Researcher: The target is a DUF7661 domain-containing protein from Gammaproteobacteria: MKFDIYGRKILEVVRSNGEWLALYPGSGGTKRKAEDIVIPEHLSEDELEEYIADVFHEWATPERSEVRRV

The starting antibody Fv is: VH: QVQLQESGPGLVKPSETLSLTCTVSGGSIRFFSKSWVRQPPGKGLEWIGYIDYNGKTDYNPSLKSRLTISVDMSKSQFSLTLSSATAADTAVYYCAREQPLYGNGGLAYWGQGTLVTVSS VL: DIVMTQSPLSLPVTPGEPASISCRSSQSLLNSRGYSALAWYLQKPGQSPQLLIYLASKRASGVPDRFSGSGSGTDFTLKISRVEAEDVGVYYCMQYLQTPYTFGQGTRLEIK

Co-folded model of the target and the binder:
């Protein structure tokens, strides 16, 4: 799953070993662990968008006010 | 932008219950811990307690026997009650919510504060 | 309870000069992810506290880069590289590693 966070970054979220793994695109097409977010393992898939929106809500602007699944 | 606002009576009689509500807007009330903090006039800050996303509370031991924190998700509000009020409970009361950056970002969002005076 | 001790408690500063505030905890604030759960707040006269620094060294959104936090474990420092008139107020450190969360006594910064 991928989320466009207020037009600032794309976050990839993967369910792995009973946990949520959050990743950013890295140099040369590699992915790196997103250290600025910790996603609780008990969150359901349909709670992820609201959670991500709240974690990063300071990135919102009047022109880019949403987190969107892409 | 997450915004918090305290509401409740500014004057409470001794032995009665102090009751305050915090309304959260511009962000979720669900996922992050929500705290109360107080400051007696001219003095330092005292953390009162919090309620987390599971409804679990943790209270400052100094107040635990008189304290209840609760949440009403349908109204985007969380509340404080402090029973058996005394003059020592006179303070500015703040509600605050954590920021979750790096999993543990401290109390980042604060209300403007409301003075509660305990007096006959 | 983790006891937080600030020094100095009063800090008169000439505008344009640096300032430094120390905070010491009675036990380590290091969390399981390798961050120290220490925050710095400024309370300007008549206002609510505002977060300046979290996790010992990370600047909160909108905080000028003249503010910096450092330290680890039990010893922490807030520095202001060049004090401005708007920096007047009471500075608090707070530990949020474990409940009850506890504040230092406050450091009153004033222009002399």
């Amino acid at each position: 799953m991928k989320f466009d966070i207020y037009g600032r970054k794309i976050l990839e979220v993967v369910r792995s070993n009973g946990e949520w793994l959050a990743l950013y695109p890295g140099s040369g097409g590699t992915k790196r662990k997103a250290e600025d977010i910790v996603i609780p393992e008990h969150l359901s898939e349909d709670e992820l968008e609201e959670y991500i929106a709240d974690v990063f809500h300071e990135w919102a602007t009047p022109e880019r006010s949403e987190v969107r699944r892409v | 932008q997450v915004q918090l606002q305290e509401s409740g009576p500014g004057l409470v009689k001794p032995s009665e219950t102090l009751s305050l509500t915090c309304t959260v807007s511009g962000g979720s009330i669900r996922f992050f811990s929500k705290s109360w903090v107080r400051q007696p006039p001219g003095k330092g800050l005292e953390w009162i307690g919090y309620i987390d996303y599971n409804g679990k509370t943790d209270y400052n031991p100094s107040l635990k026997s008189r304290l209840t924190i609760s949440v009403d998700m349908s109204k985007s509000q969380f509340s404080l009650t402090l029973s058996s009020a005394t003059a020592a409970d006179t303070a500015v009361y703040y509600c605050a919510r954590e920021q979750p950056l790096y999993g543990n970002g401290g109390l980042a969002y604060w209300g403007q504060g409301t003075l509660v005076t305990v007096s006959s | 309870d983790i006891v937080m001790t600030q020094s100095p408690l009063s800090l008169p500063v000439t505008p344009g000069e640096p300032a430094s505030i120390s905070c010491r905890s009675s036990q380590s604030l290091l969390n399981s992810r390798g961050y120290s759960a220490l925050a710095w707040y400024l309370q300007k006269p008549g206002q609510s506290p505002q977060l300046l620094i979290y996790l010992a060294s990370k600047r909160a959104s909108g905080v000028p880069d003249r503010f910096s936090g450092s330290g680890s474990g039990t010893d922490f420092t807030l520095k202001i590289s060049r004090v401005e008139a708007e920096d007047v107020g009471v500075y608090y450190c707070m530990q949020y590693l474990q409940t009850p969360y506890t504040f230092g006594q406050g450091t009153r910064l004033e222009i002399k």

Modeller: All structures and binding outcomes here are computational predictions, and none has been measured.

Researcher: What do HC G27E and G103A do, numbering sequentially along each chain?

Modeller: The predicted effect is strongly negative. HC G27, in CDR-H1, grazes target D54, and HC G103, in CDR-H3, grazes target V38. The variant has no reliable binding pose. A glutamate near D54 could be repelled, and alanine could restrict the loop, but their effects can't be separated. The starting design remains the reference.

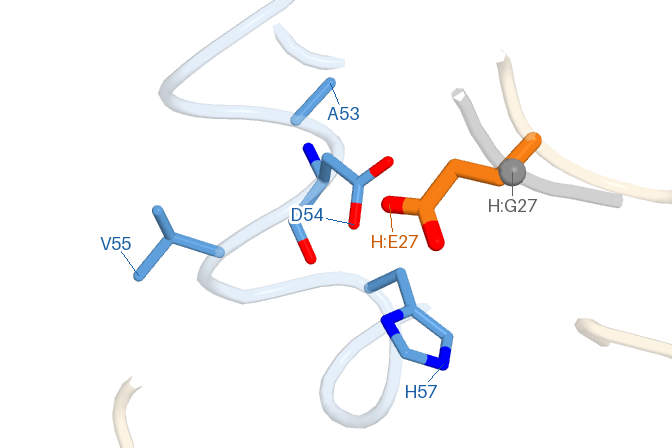
HC G27E overlaid on the reference pose near target D54 and H57, with the old side chain gray, the new one orange and target residues blue. Only one of the repeated predictions is pictured each time, with dashes for its possible hydrogen bonds; the text goes by what most predictions agree on, which may be fewer bonds.

Researcher: What about HC R30L with F31Y, both in CDR-H1?

Modeller: This pair is far inferior by the score and is discarded. HC R30 forms salt bridges with target E47 and E50, while HC F31 rests against L43, E47, E50 and Y51. The variant's placement is uncertain. Leucine cannot pair with acids, and tyrosine's hydroxyl may fit poorly among those residues.

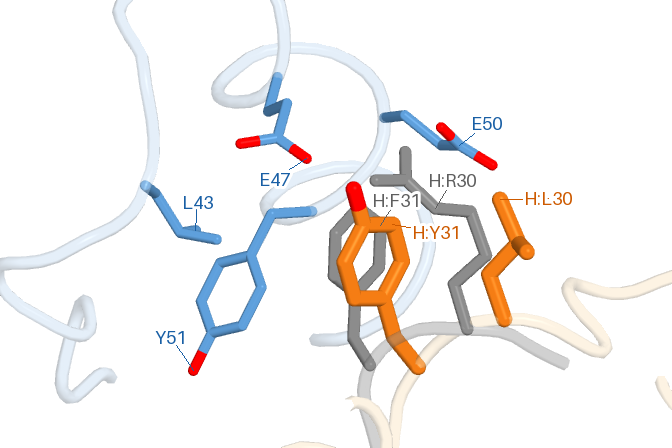
HC R30L and F31Y overlaid on the reference pose beside target L43, E47, E50 and Y51.

Researcher: And HC R30K together with Y53P in CDR-H2?

Modeller: They are predicted to improve binding and become the reference. HC K30 keeps the positive charge and the salt bridge to target E50, though not E47. Proline gives up the tyrosine's packing and hydrogen bond with target H42, and HC Y109 loses its hydrogen bond to target H57. These losses don't explain the gain, which can't be assigned to either replacement.

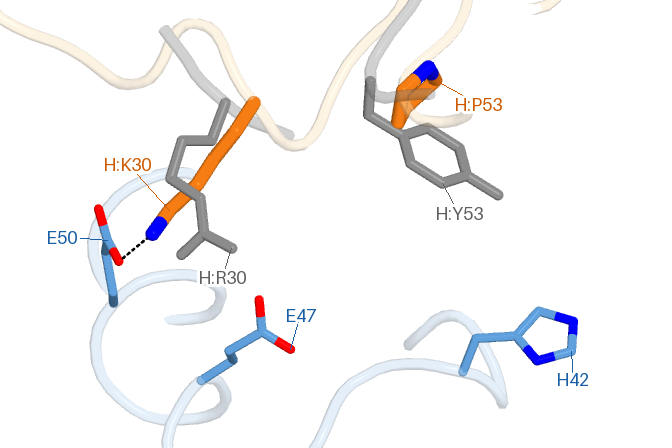
HC R30K and Y53P with target H42, E47 and E50.

Researcher: How does HC G27I fare with P100N in CDR-H3?

Modeller: The predicted effect is negative, so neither is kept. HC I27 lies against target H57, while HC S28 loses its backbone hydrogen bond to target D54. HC N100 touches target V55, as proline does, and adds hydrogen bonds to the backbone of D54 and V55. Those bonds may not make up for losing proline's rigidity.

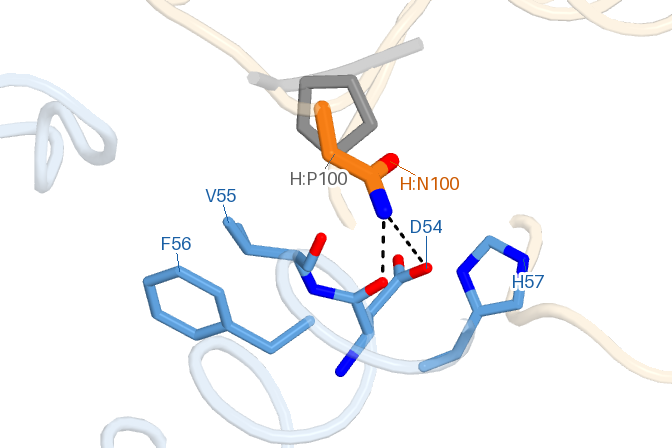
HC P100N beside target D54, V55, F56 and H57.

Researcher: What happens with HC P100A and Y102R, both in CDR-H3?

Modeller: They are predicted to impair binding severely and are dropped. In the reference, HC P100 contacts target V55, and HC Y102 lies along the target loop at E35 and D36, hydrogen-bonding to D36 backbone to backbone. No dependable pose emerges. Arginine might seem suited to those acids, but the ring's packing, the proline's stiffness or both may matter more.

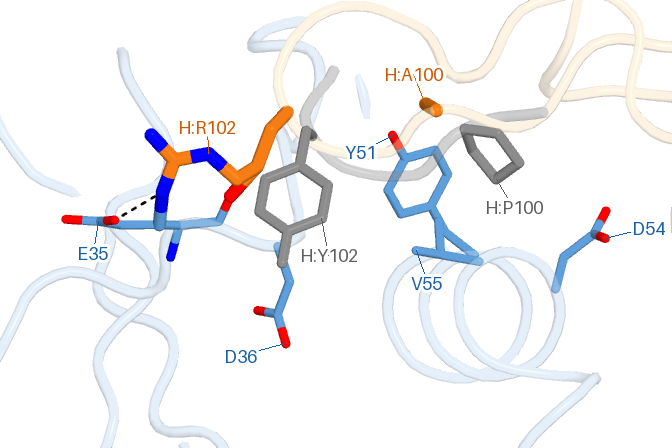
HC P100A and Y102R with target E35, D36, Y51, D54 and V55.

Researcher: Take HC F32Y in CDR-H1 with LC R33M in CDR-L1.

Modeller: That design is far inferior by the score, and the reference stands. HC F32 sits against Y51, D54 and V55 in a helical part of the target. LC R33 makes a salt bridge with target E35 and hydrogen-bonds to its backbone. The variant can't be placed with confidence. Methionine cannot make those polar contacts, and the added hydroxyl may be hard to bury.

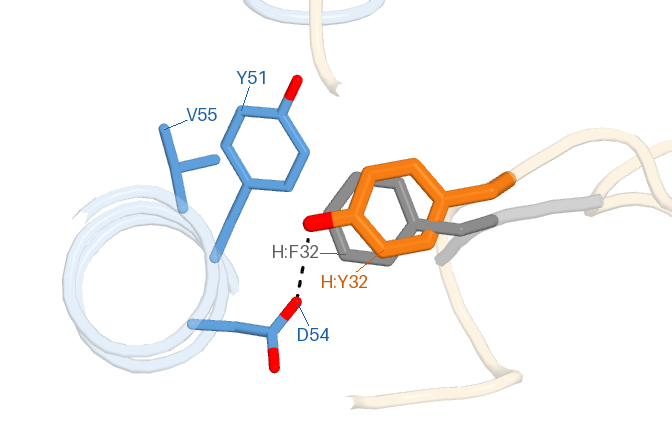
HC F32Y against target Y51, D54 and V55.

Researcher: What does HC L101I do alone, in CDR-H3?

Modeller: Its predicted effect is negative, so leucine stays. Leucine rests on target F56, whereas isoleucine only brushes E35 and D36. HC Y102 loses its packing and backbone bond with target D36, and added contacts from HC Q1, V2 and Y109 to target H57 don't compensate. Isoleucine branches closer to the backbone, which may disturb the loop.

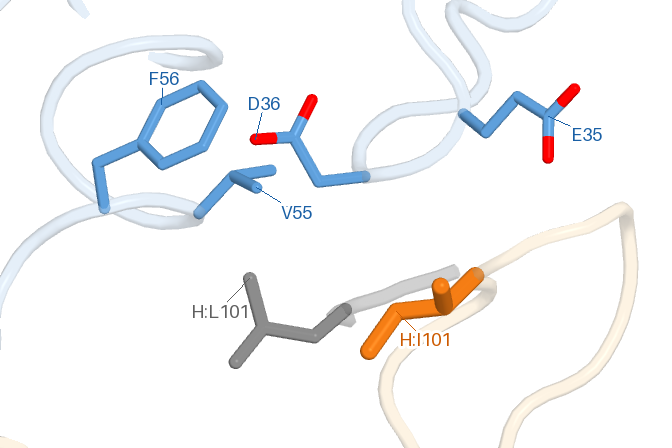
HC L101I with target E35, D36, V55 and F56.

Researcher: And HC F31V alone?

Modeller: It is predicted to impair binding greatly and is set aside. The phenylalanine spans target L43, E50 and Y51, and with valine there is no trustworthy pose. Valine is also hydrophobic, so the site probably needs the ring's reach and broad face.

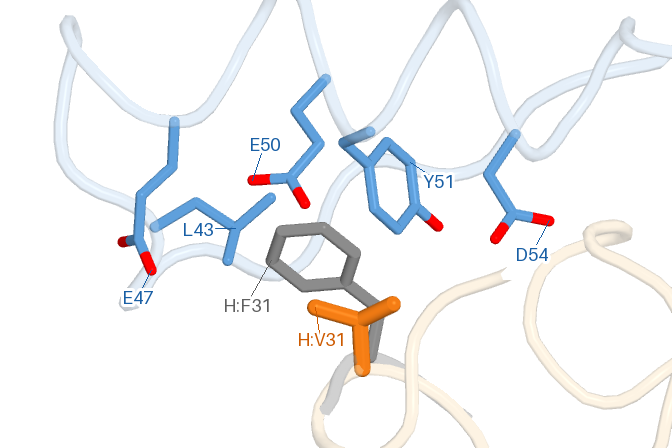
HC F31V overlaid on the reference pose near target L43, E50 and Y51.

Researcher: What about HC G27I with Q99N in CDR-H3?

Modeller: This pair is superior by the score and becomes the reference. HC I27 again gives target H57 a nonpolar surface to rest on, while the backbone bond from HC S28 to target D54 disappears. Neither residue at HC 99 contacts the target consistently. The new packing may help, but so might a change in loop shape.

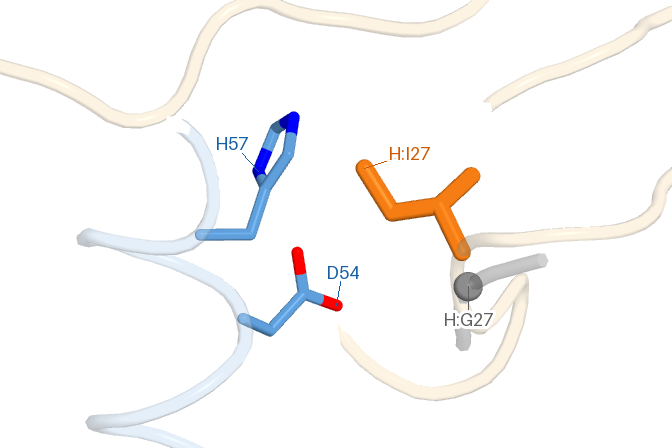
HC G27I beside target D54 and H57.

Researcher: How do HC P53Y and L101I fare together?

Modeller: The predicted effect is strongly negative, and both are rejected. The restored tyrosine touches target H42, which proline doesn't, and isoleucine retains leucine's contact with target F56. The contacts don't account for the drop, although L101I is also unfavorable alone.

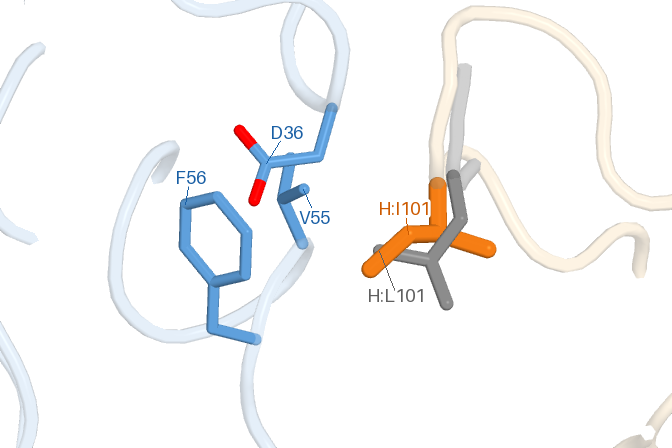
HC L101I with target D36, V55 and F56.

Researcher: What does HC P100N do by itself?

Modeller: It is inferior by the score, so proline stays. Asparagine trades the packing on target V55 for a hydrogen bond to Y51. In the earlier step it bonds elsewhere, also in a losing design, which suggests that a rigid, nonpolar ring suits this position better.

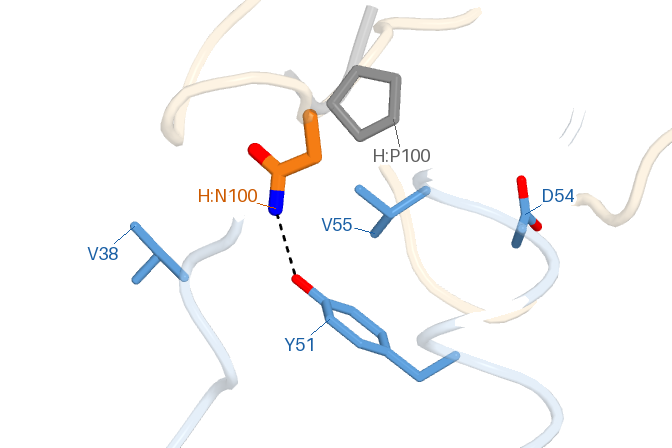
HC P100N near target Y51, D54 and V55.

Researcher: And HC N104S, in CDR-H3?

Modeller: It is predicted to improve binding and is carried forward in the reference. Neither asparagine nor serine has a persistent target contact, so the contacts offer no explanation. The smaller side chain may help the loop settle.

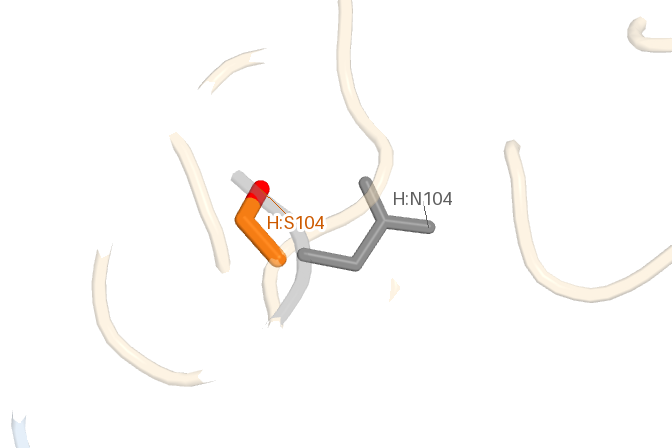
HC N104S, with no target residue close enough to be drawn.

Researcher: What do HC P53Y and L101I do on this reference?

Modeller: They are again far inferior by the score and are not kept. HC Y53 regains the contact with target H42. HC L101 here covers target V55 and F56, while isoleucine touches D36 and F56. Exchanging a nonpolar neighbor for an acid could contribute.

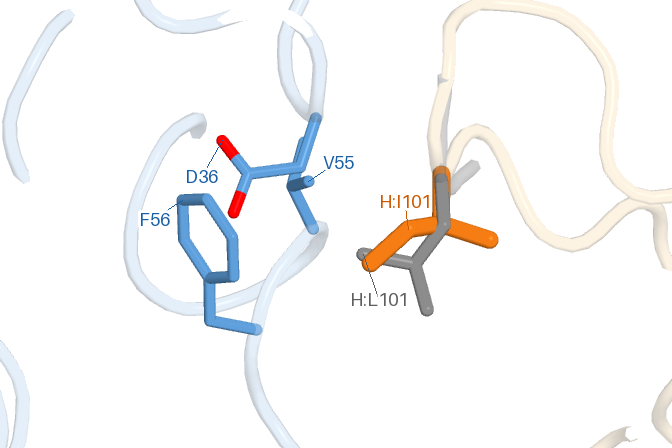
HC L101I beside target D36, V55 and F56.

Researcher: Suppose HC P53Y is paired with P100N.

Modeller: The predicted effect is negative, leaving the reference unchanged. HC Y53 meets target H42, and LC R33 gains contact with target V38, but HC N100 again leaves target V55 to hydrogen-bond with Y51. The result resembles P100N alone, so the tyrosine brings no evident rescue.

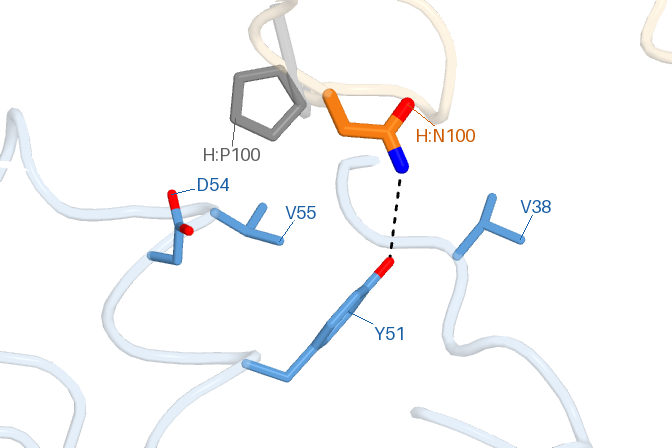
HC P100N with target V38, Y51, D54 and V55.

Researcher: What about HC P100N with L101I?

Modeller: Together they are predicted to impair binding sharply and are dropped. HC N100 bonds to target Y51 instead of packing on V55, and HC I101 keeps V55 but loses F56. Each is unfavorable alone, and their combination plausibly weakens the loop's hold on this hydrophobic patch.

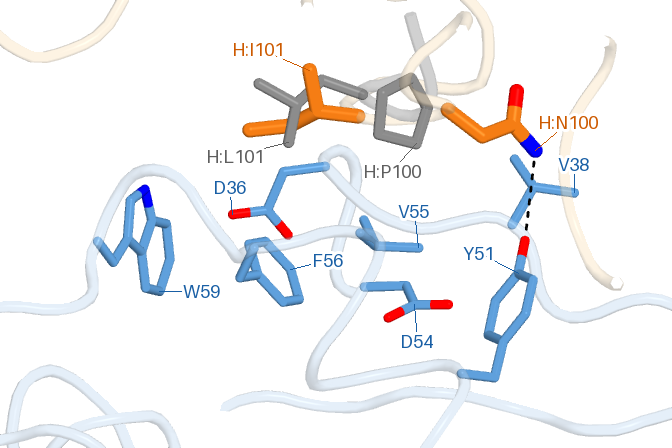
HC P100N and L101I near target Y51, V55 and F56.

Researcher: And HC R97K with L101I, both in CDR-H3?

Modeller: The predicted effect is strongly negative, so the reference holds. HC R97 forms a salt bridge with target D54, and HC L101 packs against target V55 and F56. The variant has no credible pose. Lysine keeps the charge but lacks arginine's reach and flat hydrogen-bonding group, though its role can't be separated from the isoleucine's.

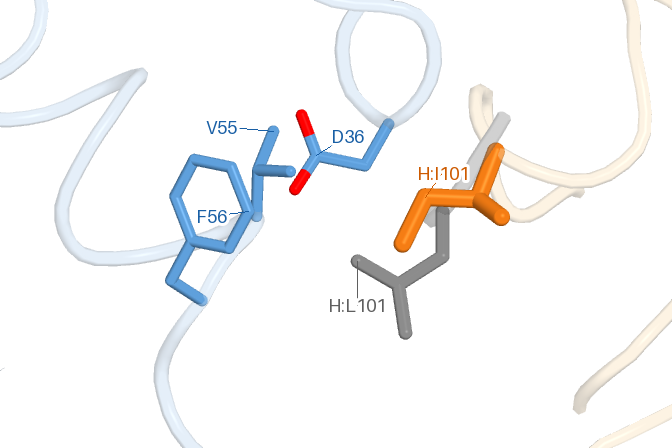
HC L101I with target D36, V55 and F56.

Researcher: Which design comes out best overall?

Modeller: The one carrying HC G27I, R30K, Y53P, Q99N and N104S. It is far superior to the start by the score, with a confidently predicted interface.

Its sequence is: VH: QVQLQESGPGLVKPSETLSLTCTVSGISIKFFSKSWVRQPPGKGLEWIGYIDPNGKTDYNPSLKSRLTISVDMSKSQFSLTLSSATAADTAVYYCARENPLYGSGGLAYWGQGTLVTVSS VL: DIVMTQSPLSLPVTPGEPASISCRSSQSLLNSRGYSALAWYLQKPGQSPQLLIYLASKRASGVPDRFSGSGSGTDFTLKISRVEAEDVGVYYCMQYLQTPYTFGQGTRLEIK

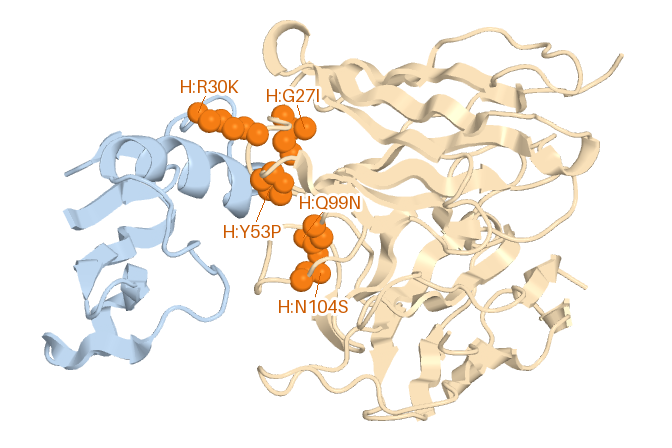
The whole final complex, with the target pale blue, the binder pale orange and side chains that differ from the start as orange spheres.

Researcher: What does this target want from a binder?

Modeller: The predictions favor nonpolar packing on its helical surface, flanked by positive charges. HC F31 and F32 supply rings around target Y51, HC P100 and L101 cover target V55 and F56, and HC V2 and I27 meet target H57. Among the charges, HC K30 reaches both target E47 and E50 in the final model, and HC R97 pairs with target D54. HC Y109 hydrogen-bonds to target E58, while HC Y102 and LC R33 hold the target loop at E35 and D36. Contact with target H42 appears dispensable.

The clearest things to avoid are valine at HC 31, asparagine at HC 100 and isoleucine at HC 101. Paired replacements also argue, less certainly, against an acid at HC 27, hydroxyls on the two phenylalanines and removing the positive charges. Extra hydrogen bonds or similar-looking side chains don't reliably improve predicted binding here.